Researcher: The target is the bacterial enzyme holo-[acyl-carrier-protein] synthase.
Target sequence: MIHGIGIDMVAVSRMRDNIDQYGNNFASKILNDHELKEYESVSSPAHYLAKHFAAKEALTKALGTGFRDGISLKNISIHHETSGQPRIVCDGKTREIMSSIGIVSCHLSLSDEKDYAYACVVLEKTHAAGH
Starting antibody, heavy-chain variable domain then light-chain, each numbered from 1 along its own chain: VH: QVQLQESGPGLVKPSETLSLTCTVSGSSLNSYGVHWVRQPPGKGLEGLGVIRASGNRYYNSALMSRVTISKDNSKSQVSLKMSSLTAADTAVYYCARFNLGRGEAVWGQGTTVTVSS VL: DIQMTQSPSSLSASLGDRVTISCSASQGIYDFLNWYQQKPDGTVKLLIYYSDNRFSGVPSRFSGSGSGTDYTLTISSLQPEDIATYYCQQDFFSDWTFGGGTKLEIK

This is the structural model for those sequences.
Amino acid sequence: MIHGIGIDMVAVSRMRDNIDQYGNNFASKILNDHELKEYESVSSPAHYLAKHFAAKEALTKALGTGFRDGISLKNISIHHETSGQPRIVCDGKTREIMSSIGIVSCHLSLSDEKDYAYACVVLEKTHAAGH
Amino acid sequence: QVQLQESGPGLVKPSETLSLTCTVSGSSLNSYGVHWVRQPPGKGLEGLGVIRASGNRYYNSALMSRVTISKDNSKSQVSLKMSSLTAADTAVYYCARFNLGRGEAVWGQGTTVTVSS
Amino acid sequence: DIQMTQSPSSLSASLGDRVTISCSASQGIYDFLNWYQQKPDGTVKLLIYYSDNRFSGVPSRFSGSGSGTDYTLTISSLQPEDIATYYCQQDFFSDWTFGGGTKLEIK
């Protein structure tokens, strides 16, 4: 049963402009420590940030919460399978909230072009048999 | 050190176009963006828009049909043009430039614009 | 457009008091929230950026906190020179949106 769908699109130039304006402080507001380590070696920092930000935003839209009640950019991570397929990994308060509402599956699709990154998240939940 | 100075007419008639200039010294316009902000008498600060180092422009959505921001790198100048002026456009106009990665946050001293017939 | 709601609109406090000013955004702004001080002569200065980073040269009695949509500026011990109007401002969507301001007076 689908709980929600979230879609987000991020202009790469907005990420580039903010990297230029704020330096390392900008990336550290979006990325957790694991992602920051990866970020240091990517060929396009602006595309990396755009994809990760779009994915995290799409997740909060699919949840219907936004970044509230302990759901933060830092407790959402974008990981890649050995195939290269991206997936979302949540921890902390975000994981607790997702579990409490019965989310059992999170599907992520990412795409980017020269100018934009796009993310789509679909959340599935159980039928709440104990209602 | 970075300094900004606004310049332009102090008195403008309704329906005319306002043209202001922000002169930037001590830093290249290719490095960081410049914001325009205004403050009507007795009221709060209102952002008008920004031109980024990339040349990308972002405007206040309520004003975007009337506002154009441009830059001239060779003169180290950023311009604000605002068309179709009314008395509600009377304000102090500031330019501002931030480079927080280098600990810089600079406002111009502001220029007063009065829109009156 | 993101609306920034600031409260209170004015505040009167005694020297040495702890002062708290609140700012709320109409949607999440991802800690891209700045605080400014405008002195009575019109001079505007940055106090706090990225929600909780004190700008260089700002006294340690100023601090910021918050996340998501709700942010706070705190003055831990009010000084005479803190008479000013304070503005919050979002900086996520490339053009700046300001709160309505909080005029701070010392009684």
């Amino acid at each position: 049963m689908i709980h929600g769908i979230g879609i987000d699109m991020v202009a790469v130039s907005r990420m580039r402009d903010n990297i230029d304006q704020y330096g390392n402080n900008f990336a550290s507001k979006i990325l957790n420590d694991h992602e920051l380590k990866e970020y240091e070696s990517v060929s396009s920092p602006a595309h990396y940030l755009a994809k990760h930000f779009a994915a995290k935003e799409a997740l909060t839209k699919a949840l219907g919460t936004g970044f509230r009640d302990g759901i933060s950019l830092k407790n959402i991570s974008i990981h890649h399978e050995t195939s290269g397929q991206p997936r979302i990994v949540c921890d902390g308060k975000t994981r607790e909230i997702m579990s409490s509402i019965g989310i059992v599956s999170c599907h992520l699709s990412l795409s980017d072009e020269k100018d934009y990154a796009y993310a789509c998240v679909v959340l599935e939940k159980t039928h709440a048999a104990g209602h | 050190q970075v300094q900004l100075q606004e310049s332009g007419p102090g008195l403008v008639k309704p329906s005319e176009t306002l043209s202001l200039t922000c002169t930037v010294s001590g830093s290249s316009l290719n490095s960081y963006g410049v914001h325009w902000v205004r403050q009507p008498p007795g009221k709060g600060l209102e952002g008008l828009g920004v031109i980024r180092a990339s040349g990308n422009r972002y405007y206040n959505s309520a004003l975007m049909s009337r506002v154009t921001i441009s830059k001239d790198n060779s003169k180290s100048q950023v311009s604000l043009k605002m068309s179709s002026l009314t008395a509600a456009d009377t304000a102090v106009y500031y330019c501002a430039r931030f480079n927080l990665g280098r600990g810089e946050a600079v406002w111009g001293q502001g220029t007063t614009v009065t829109v009156s017939s | 457009d993101i609306q920034m709601t600031q409260s209170p609109s004015s505040l009167s406090a005694s020297l040495g008091d702890r002062v708290t000013i609140s700012c709320s955004a109409s949607q999440g702004i991802y800690d891209f929230l700045n605080w400014y001080q405008q002195k009575p002569d019109g001079t505007v200065k940055l106090l706090i950026y990225y929600s909780d980073n004190r700008f260089s040269g700002v006294p340690s009695r100023f601090s910021g906190s918050g996340s998501g949509t709700d942010y706070t500026l705190t003055i831990s011990s009010l000084q005479p020179e803190d008479i000013a109007t304070y503005y919050c401002q979002q900086d996520f969507f490339s053009d700046w949106t300001f709160g309505g301001g909080t005029k701070l007076e010392i009684k």
Every structure and every binding outcome discussed here is computed, not measured.

The first candidate carries two replacements, heavy-chain L100I and light-chain G28W. In the parent, here the starting antibody, L100 sits in CDR-H3, shares a backbone-to-backbone hydrogen bond with target Q21 and rests against target Y22. G28, in CDR-L1, has no lasting contact with the target. Is the pair expected to keep, gain or lose binding?

Modeller: It is predicted to gain binding, so both replacements carry forward. I100 keeps the backbone bond to Q21 and the contact with Y22. W28 now lies against target F67 and R68, a contact that glycine, with no side chain, could not offer. Heavy-chain Y58 also gains a hydrogen bond to target D17, and heavy-chain F98 reaches Q21 and Y22. The new aromatic surface at 28 may help, but the two replacements are not separated.

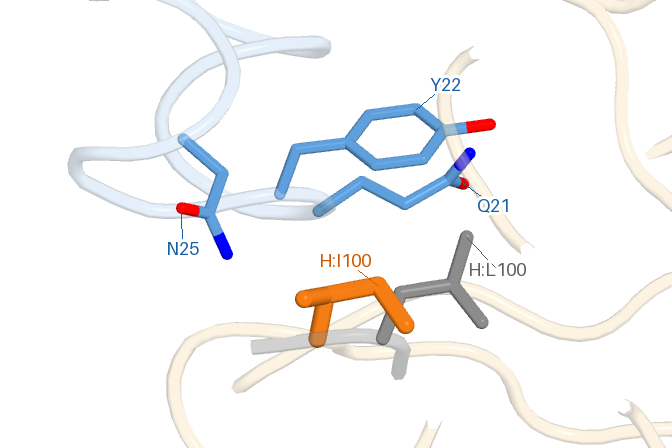
Heavy-chain L100I beside target Q21, Y22 and N25, with the old side chain in gray, the new one in orange and the target's residues in blue. Throughout, dashed lines are the polar contacts of just the one model drawn; the discussion ignores those that don't recur across predictions.

Researcher: Next is Y58S in CDR-H2 of the heavy-chain. In the new parent, Y58 hydrogen-bonds to target D17. What would you expect from this replacement against the target?

Modeller: Expect weaker binding, according to the prediction; the parent stays as it was. The model does not place S58 reliably, so its new contacts cannot be read. Serine is polar but much smaller than tyrosine, and may not make up for the lost contact with D17.

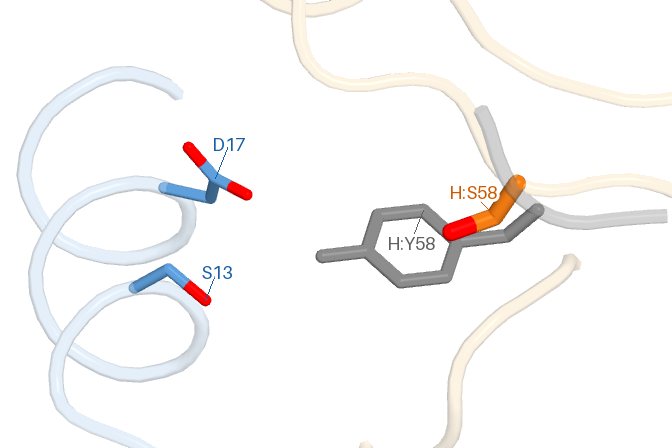
Heavy-chain Y58S near target S13 and D17.

Researcher: Now G33S, in CDR-H1 of the heavy-chain. G33 makes no lasting contact with the target. How does this candidate stack up against the parent?

Modeller: Ahead of it, by prediction, and S33 joins the parent. The serine forms a hydrogen bond with target Q21. As this is the only replacement, the predicted gain belongs to it, and the likely reason is simple: a small polar side chain meets a polar target residue that glycine could not engage.

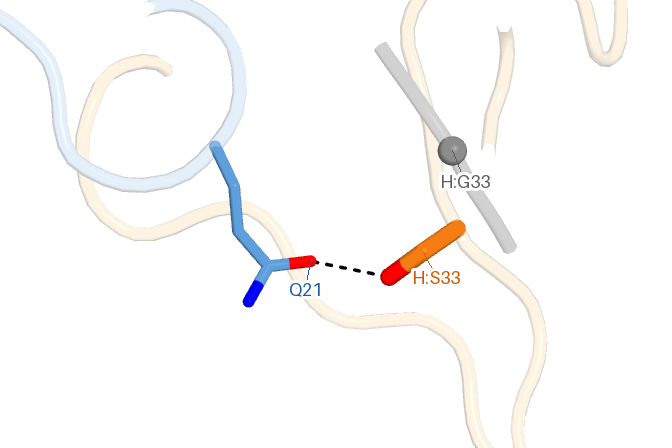
Heavy-chain G33S and target Q21.

Researcher: The next candidate has four replacements: heavy-chain S33N, Y58V and I100V, and light-chain Y30F. In this parent, S33 bonds to Q21, Y58 only grazes target S13, R14 and D17, and I100 has its backbone bond to Q21 and its contact with Y22. Y30, in CDR-L1, lies against target F53, F67 and L73 and hydrogen-bonds to E57. Should the candidate keep, gain or lose binding?

Modeller: It is predicted to keep it, roughly level with the parent, which stays unchanged. N33 still bonds to Q21, and V100 holds both of isoleucine's contacts. V58 has no lasting contact. F30 still lies against F53 and F67 and now against E57, but has lost the hydrogen bond there.

Elsewhere, heavy-chain R52 trades its bond to Q21 for a salt bridge with D17, heavy-chain N99 bonds to target D20, and light-chain F32 reaches N18. Heavy-chain S54 and N56 both lose their hydrogen bonds to D17. Gains and losses may offset each other, but four replacements together cannot show which matter.

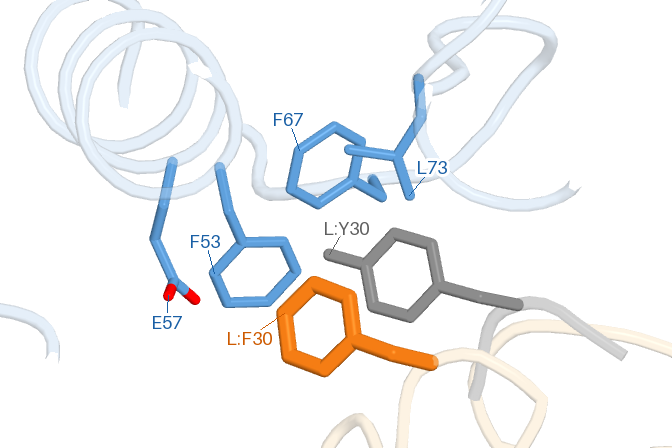
Light-chain Y30F among target F53, E57, F67 and L73.

Researcher: Another group of four: heavy-chain S33G, F98D and I100A, and light-chain N34T. S33 bonds to Q21. F98, in CDR-H3, lies against Q21 and Y22, while I100 has its backbone bond to Q21 and touches Y22. N34, in CDR-L1, only grazes Y22. What would you expect?

Modeller: Expect much weaker binding, by prediction, with the parent unchanged. None of the four new residues is placed reliably, so there are no new contacts to describe. The group removes the S33 side chain that bonds to Q21, swaps an aromatic for an acid at 98, and shrinks the side chain at 100. Any of these could hurt, and the result does not single one out.

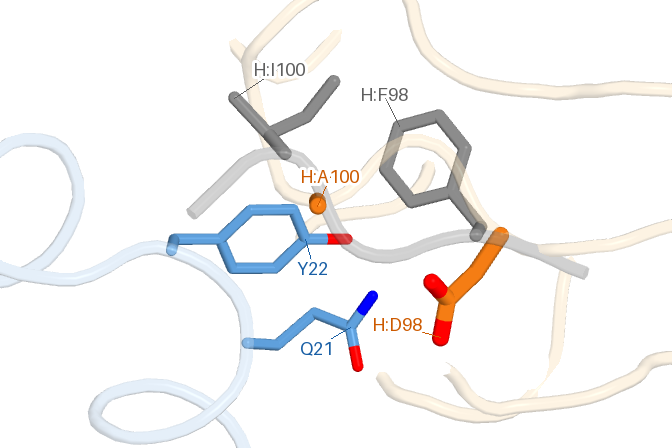
Heavy-chain F98D and I100A by target Q21 and Y22.

Researcher: Then F98Y alone, on the heavy-chain. F98 lies against Q21 and Y22. How does it compare with the parent?

Modeller: Roughly level, by prediction, so F98 stays. Y98 only grazes Q21 in the model, so the contacts alone would suggest a loss that the outcome does not show. Tyrosine does keep the aromatic ring, which may be enough here.

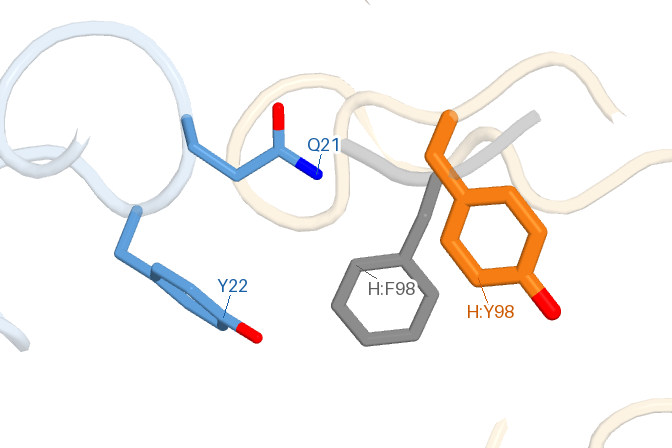
Heavy-chain F98Y with target Q21 and Y22.

Researcher: N56Q is next, in CDR-H2 of the heavy-chain. N56 hydrogen-bonds to D17. Is binding expected to hold, rise or fall?

Modeller: It is predicted to hold at about the same level, and the parent keeps N56. Q56 has no lasting contact, so the bond to D17 is gone at little predicted cost. Heavy-chain R52 and S54 also contact D17 in the parent, which may explain the tolerance.

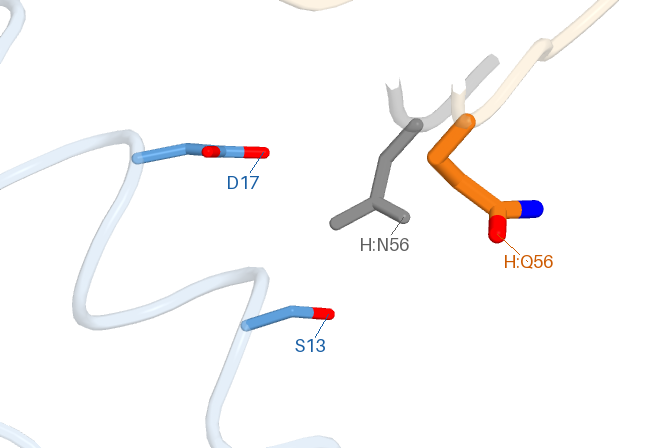
Heavy-chain N56Q near target S13 and D17.

Researcher: Four more together: heavy-chain N56L and I100R, light-chain Y30R and D31Y. N56 bonds to D17, and I100 makes its contacts with Q21 and Y22. Y30 lies against F53, F67 and L73 and bonds to E57. D31, also in CDR-L1, packs against target K29 and forms a salt bridge with it. What would you expect?

Modeller: Expect far weaker binding, on this prediction; nothing carries forward. The model gives no dependable position for any of the four, so their contacts remain unknown. One plausible contributor is D31Y, which removes the negative charge paired with K29, but the blame cannot be divided among the four.

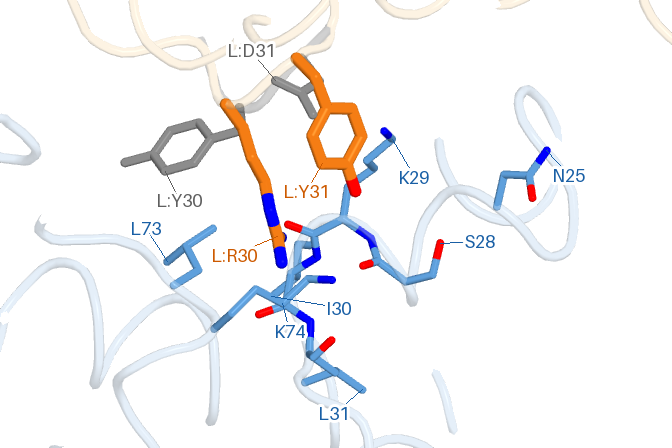
Light-chain Y30R and D31Y laid onto the parent's pose, near target N25, S28, K29, I30, L31, L73 and K74.

Researcher: Back to heavy-chain 58, with Y58I alone. In this parent, Y58 only brushes S13, R14 and D17. Where does the candidate land relative to the parent?

Modeller: Roughly level with it, by prediction, and Y58 remains. I58 makes no lasting contact. Since tyrosine was doing little here, there may be little to lose. The weaker prediction for Y58S came in an earlier parent, where Y58 held a hydrogen bond to D17, so the two results are not directly comparable.

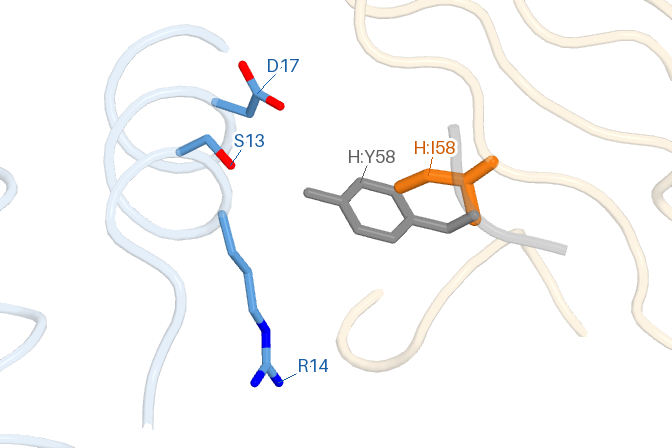
Heavy-chain Y58I near target S13, R14 and D17.

Researcher: Now R52Y, in CDR-H2 of the heavy-chain. R52 packs against D17 and hydrogen-bonds to Q21. Does this replacement look likely to keep, gain or lose binding?

Modeller: Likely to keep it, by prediction; the parent retains R52. Y52 still lies against D17 but gives up the bond to Q21. The parent has other hydrogen bonds to Q21, from heavy-chain S33 and the backbone at 100, and these may cover the loss.

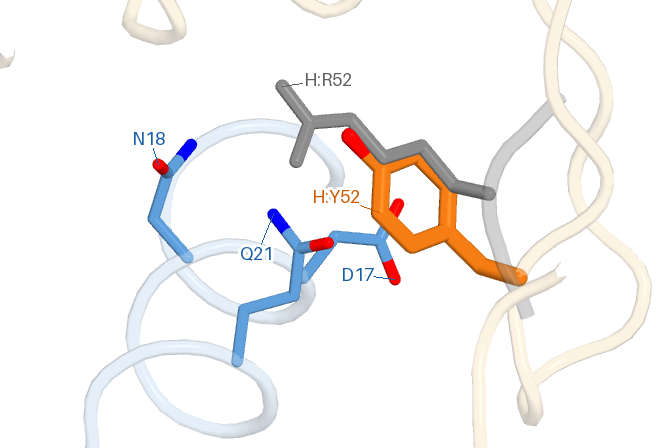
Heavy-chain R52Y with target D17, N18 and Q21.

Researcher: Y50V is in CDR-L2 of the light-chain. Y50 lies against target Y22, N25 and K29. What would you expect from the smaller residue?

Modeller: Expect much stronger binding, by prediction, and V50 enters the parent. V50 still touches Y22 and K29 but not N25, and light-chain F93 loses its contact with R14. Fewer contacts do not explain a large gain. A compact nonpolar side chain may simply suit this spot better than a bulky one, but that is only an inference.

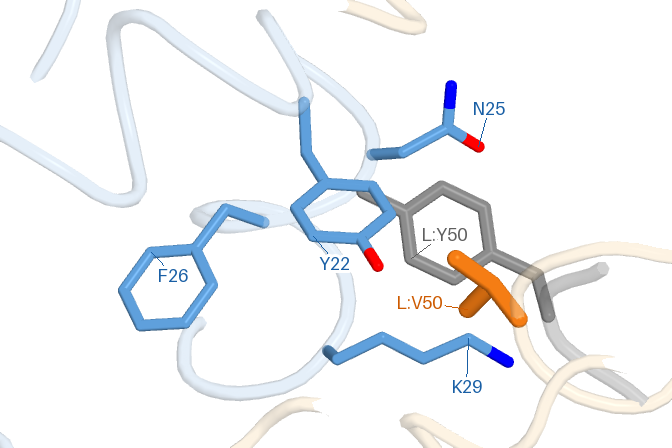
Light-chain Y50V among target Y22, N25, F26 and K29.

Researcher: The next candidate combines heavy-chain G101S with light-chain F32M, F92L and F93W. G101, in CDR-H3, has a backbone-to-backbone bond with Q21. F32, in CDR-L1, lies against Y22, F26 and K29. In CDR-L3, F92 lies against R14, F26 and F53, while F93 only grazes R14. How does this one compare?

Modeller: Ahead of the parent, by prediction, and all four carry forward. S101 keeps the backbone bond to Q21, and its side chain adds hydrogen bonds to the backbone of D20, Q21 and G23. M32 keeps Y22 and F26. L92 gives up its old packing, while its backbone bonds to N18. W93 lies against R14, M15 and F53, and its backbone bonds to R14.

Heavy-chain R52 also gains a bond to N18, and Y58 now rests against R14. The added polar contacts at 101 and the larger aromatic at 93 are reasonable explanations, though neither is isolated.

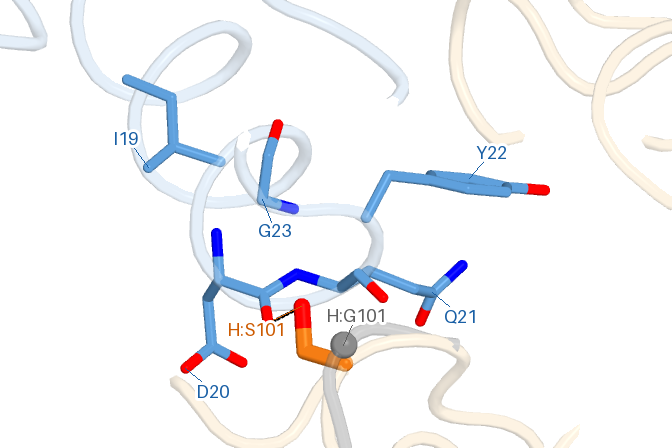
Heavy-chain G101S by target I19, D20, Q21, Y22 and G23.

Researcher: Four light-chain replacements follow: W28Y, Y30F, D31K and N53I. W28 lies against F67. Y30 contacts I30, F53, F67 and L73 and bonds to E57. D31 packs against K29 and forms its salt bridge, and N53, in CDR-L2, just grazes N25. What would you expect?

Modeller: Expect weaker binding, by prediction; the parent is unchanged. Y28 keeps F67. F30 keeps F53, F67 and L73 but loses I30 and the bond to E57. K31 still packs against K29, now with like charges close together, and I53 rests against N25. Light-chain Y49 gains contact with Y22, while heavy-chain R52 loses its bond to Q21 and F98 its contacts with Q21 and Y22. The charge reversal at 31 is a likely contributor, but not a proven one.

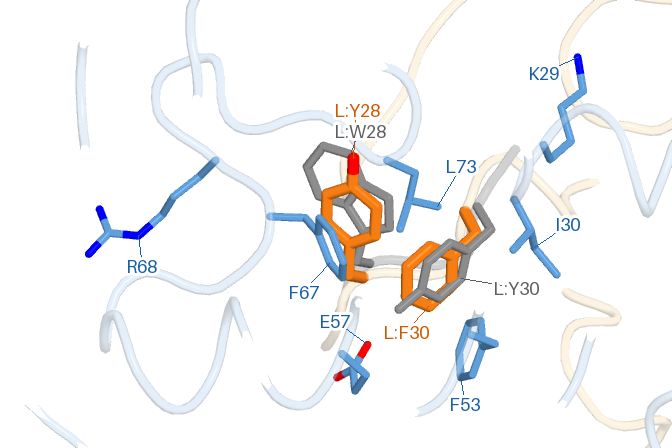
Light-chain W28Y and Y30F near target K29, I30, F53, E57, F67, R68 and L73.

Researcher: Then light-chain M32V with W93R. M32 lies against Y22 and F26. W93 packs against R14, M15 and F53, and its backbone bonds to R14. Is the pair expected to keep, gain or lose binding?

Modeller: It is predicted to lose binding, and the parent stands. V32 keeps both of methionine's contacts. R93 keeps the backbone bond to R14 but none of the packing. Heavy-chain N99 bonds to D20, light-chain Y30 packs against E57, and light-chain D52 forms a salt bridge with K29. Against that, heavy-chain R52 loses its bond to Q21, and F98 its contacts with Q21 and Y22. Placing a positive side chain near R14 in place of an aromatic is a likely problem, though M32V is not ruled out.

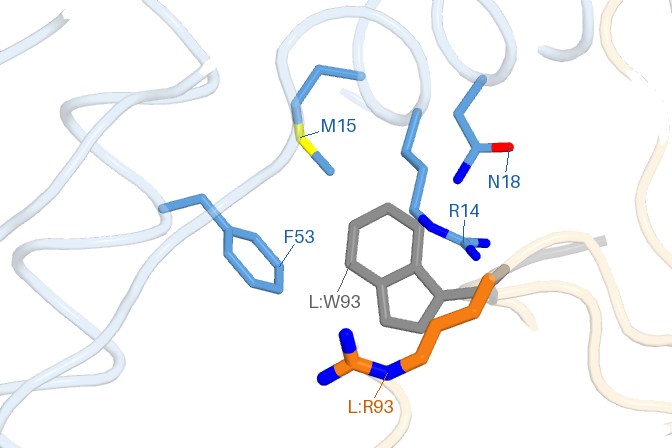
Light-chain W93R near target R14, M15, N18 and F53.

Researcher: Which design is best overall, and what does this target want from a binder?

Modeller: The best is the parent as it now stands, with heavy-chain G33S, L100I and G101S and light-chain G28W, F32M, Y50V, F92L and F93W. It is predicted to bind far better than the starting antibody.
Final design, heavy-chain then light-chain: VH: QVQLQESGPGLVKPSETLSLTCTVSGSSLNSYSVHWVRQPPGKGLEGLGVIRASGNRYYNSALMSRVTISKDNSKSQVSLKMSSLTAADTAVYYCARFNISRGEAVWGQGTTVTVSS VL: DIQMTQSPSSLSASLGDRVTISCSASQWIYDMLNWYQQKPDGTVKLLIYVSDNRFSGVPSRFSGSGSGTDYTLTISSLQPEDIATYYCQQDLWSDWTFGGGTKLEIK

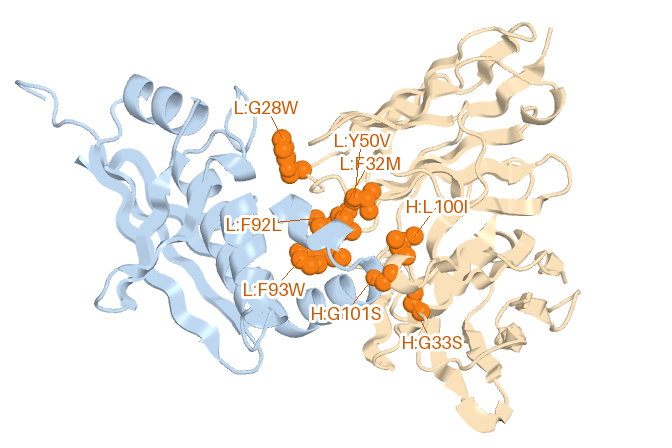
The whole final complex, with the target in pale blue, the binder in pale orange and the side chains that differ from the start as orange spheres.

Modeller: The clearest lessons come from single replacements. At light-chain 50, beside Y22 and K29, the predictions strongly favor compact, nonpolar valine over tyrosine. At heavy-chain 33, they favor a small polar serine that bonds to Q21.

In CDR-H3, they favor a branched aliphatic residue at 100, an aromatic at 98, and probably serine at 101. Alanine or arginine at 100 and aspartate at 98 appear only in groups predicted to do far worse, so avoiding them is sensible but not proven.

On the light-chain, an acid at 31 suits K29; both groups that replace it are predicted to lose binding. Aromatics suit 28 and 30, near F67, and tryptophan looks favorable at 93, where arginine is best avoided beside R14. Position 32 lies against Y22 and F26 and seems to want a nonpolar side chain.

Heavy-chain 52, 56 and 58 face the D17 side of the site and look more forgiving. Tyrosine at 52, glutamine at 56 and isoleucine at 58 are each predicted to be about level, although serine at 58 looks worse in an earlier parent. The predictions therefore favor spending effort first on the contacts around Q21, Y22 and K29, and testing grouped replacements one at a time before trusting any single explanation.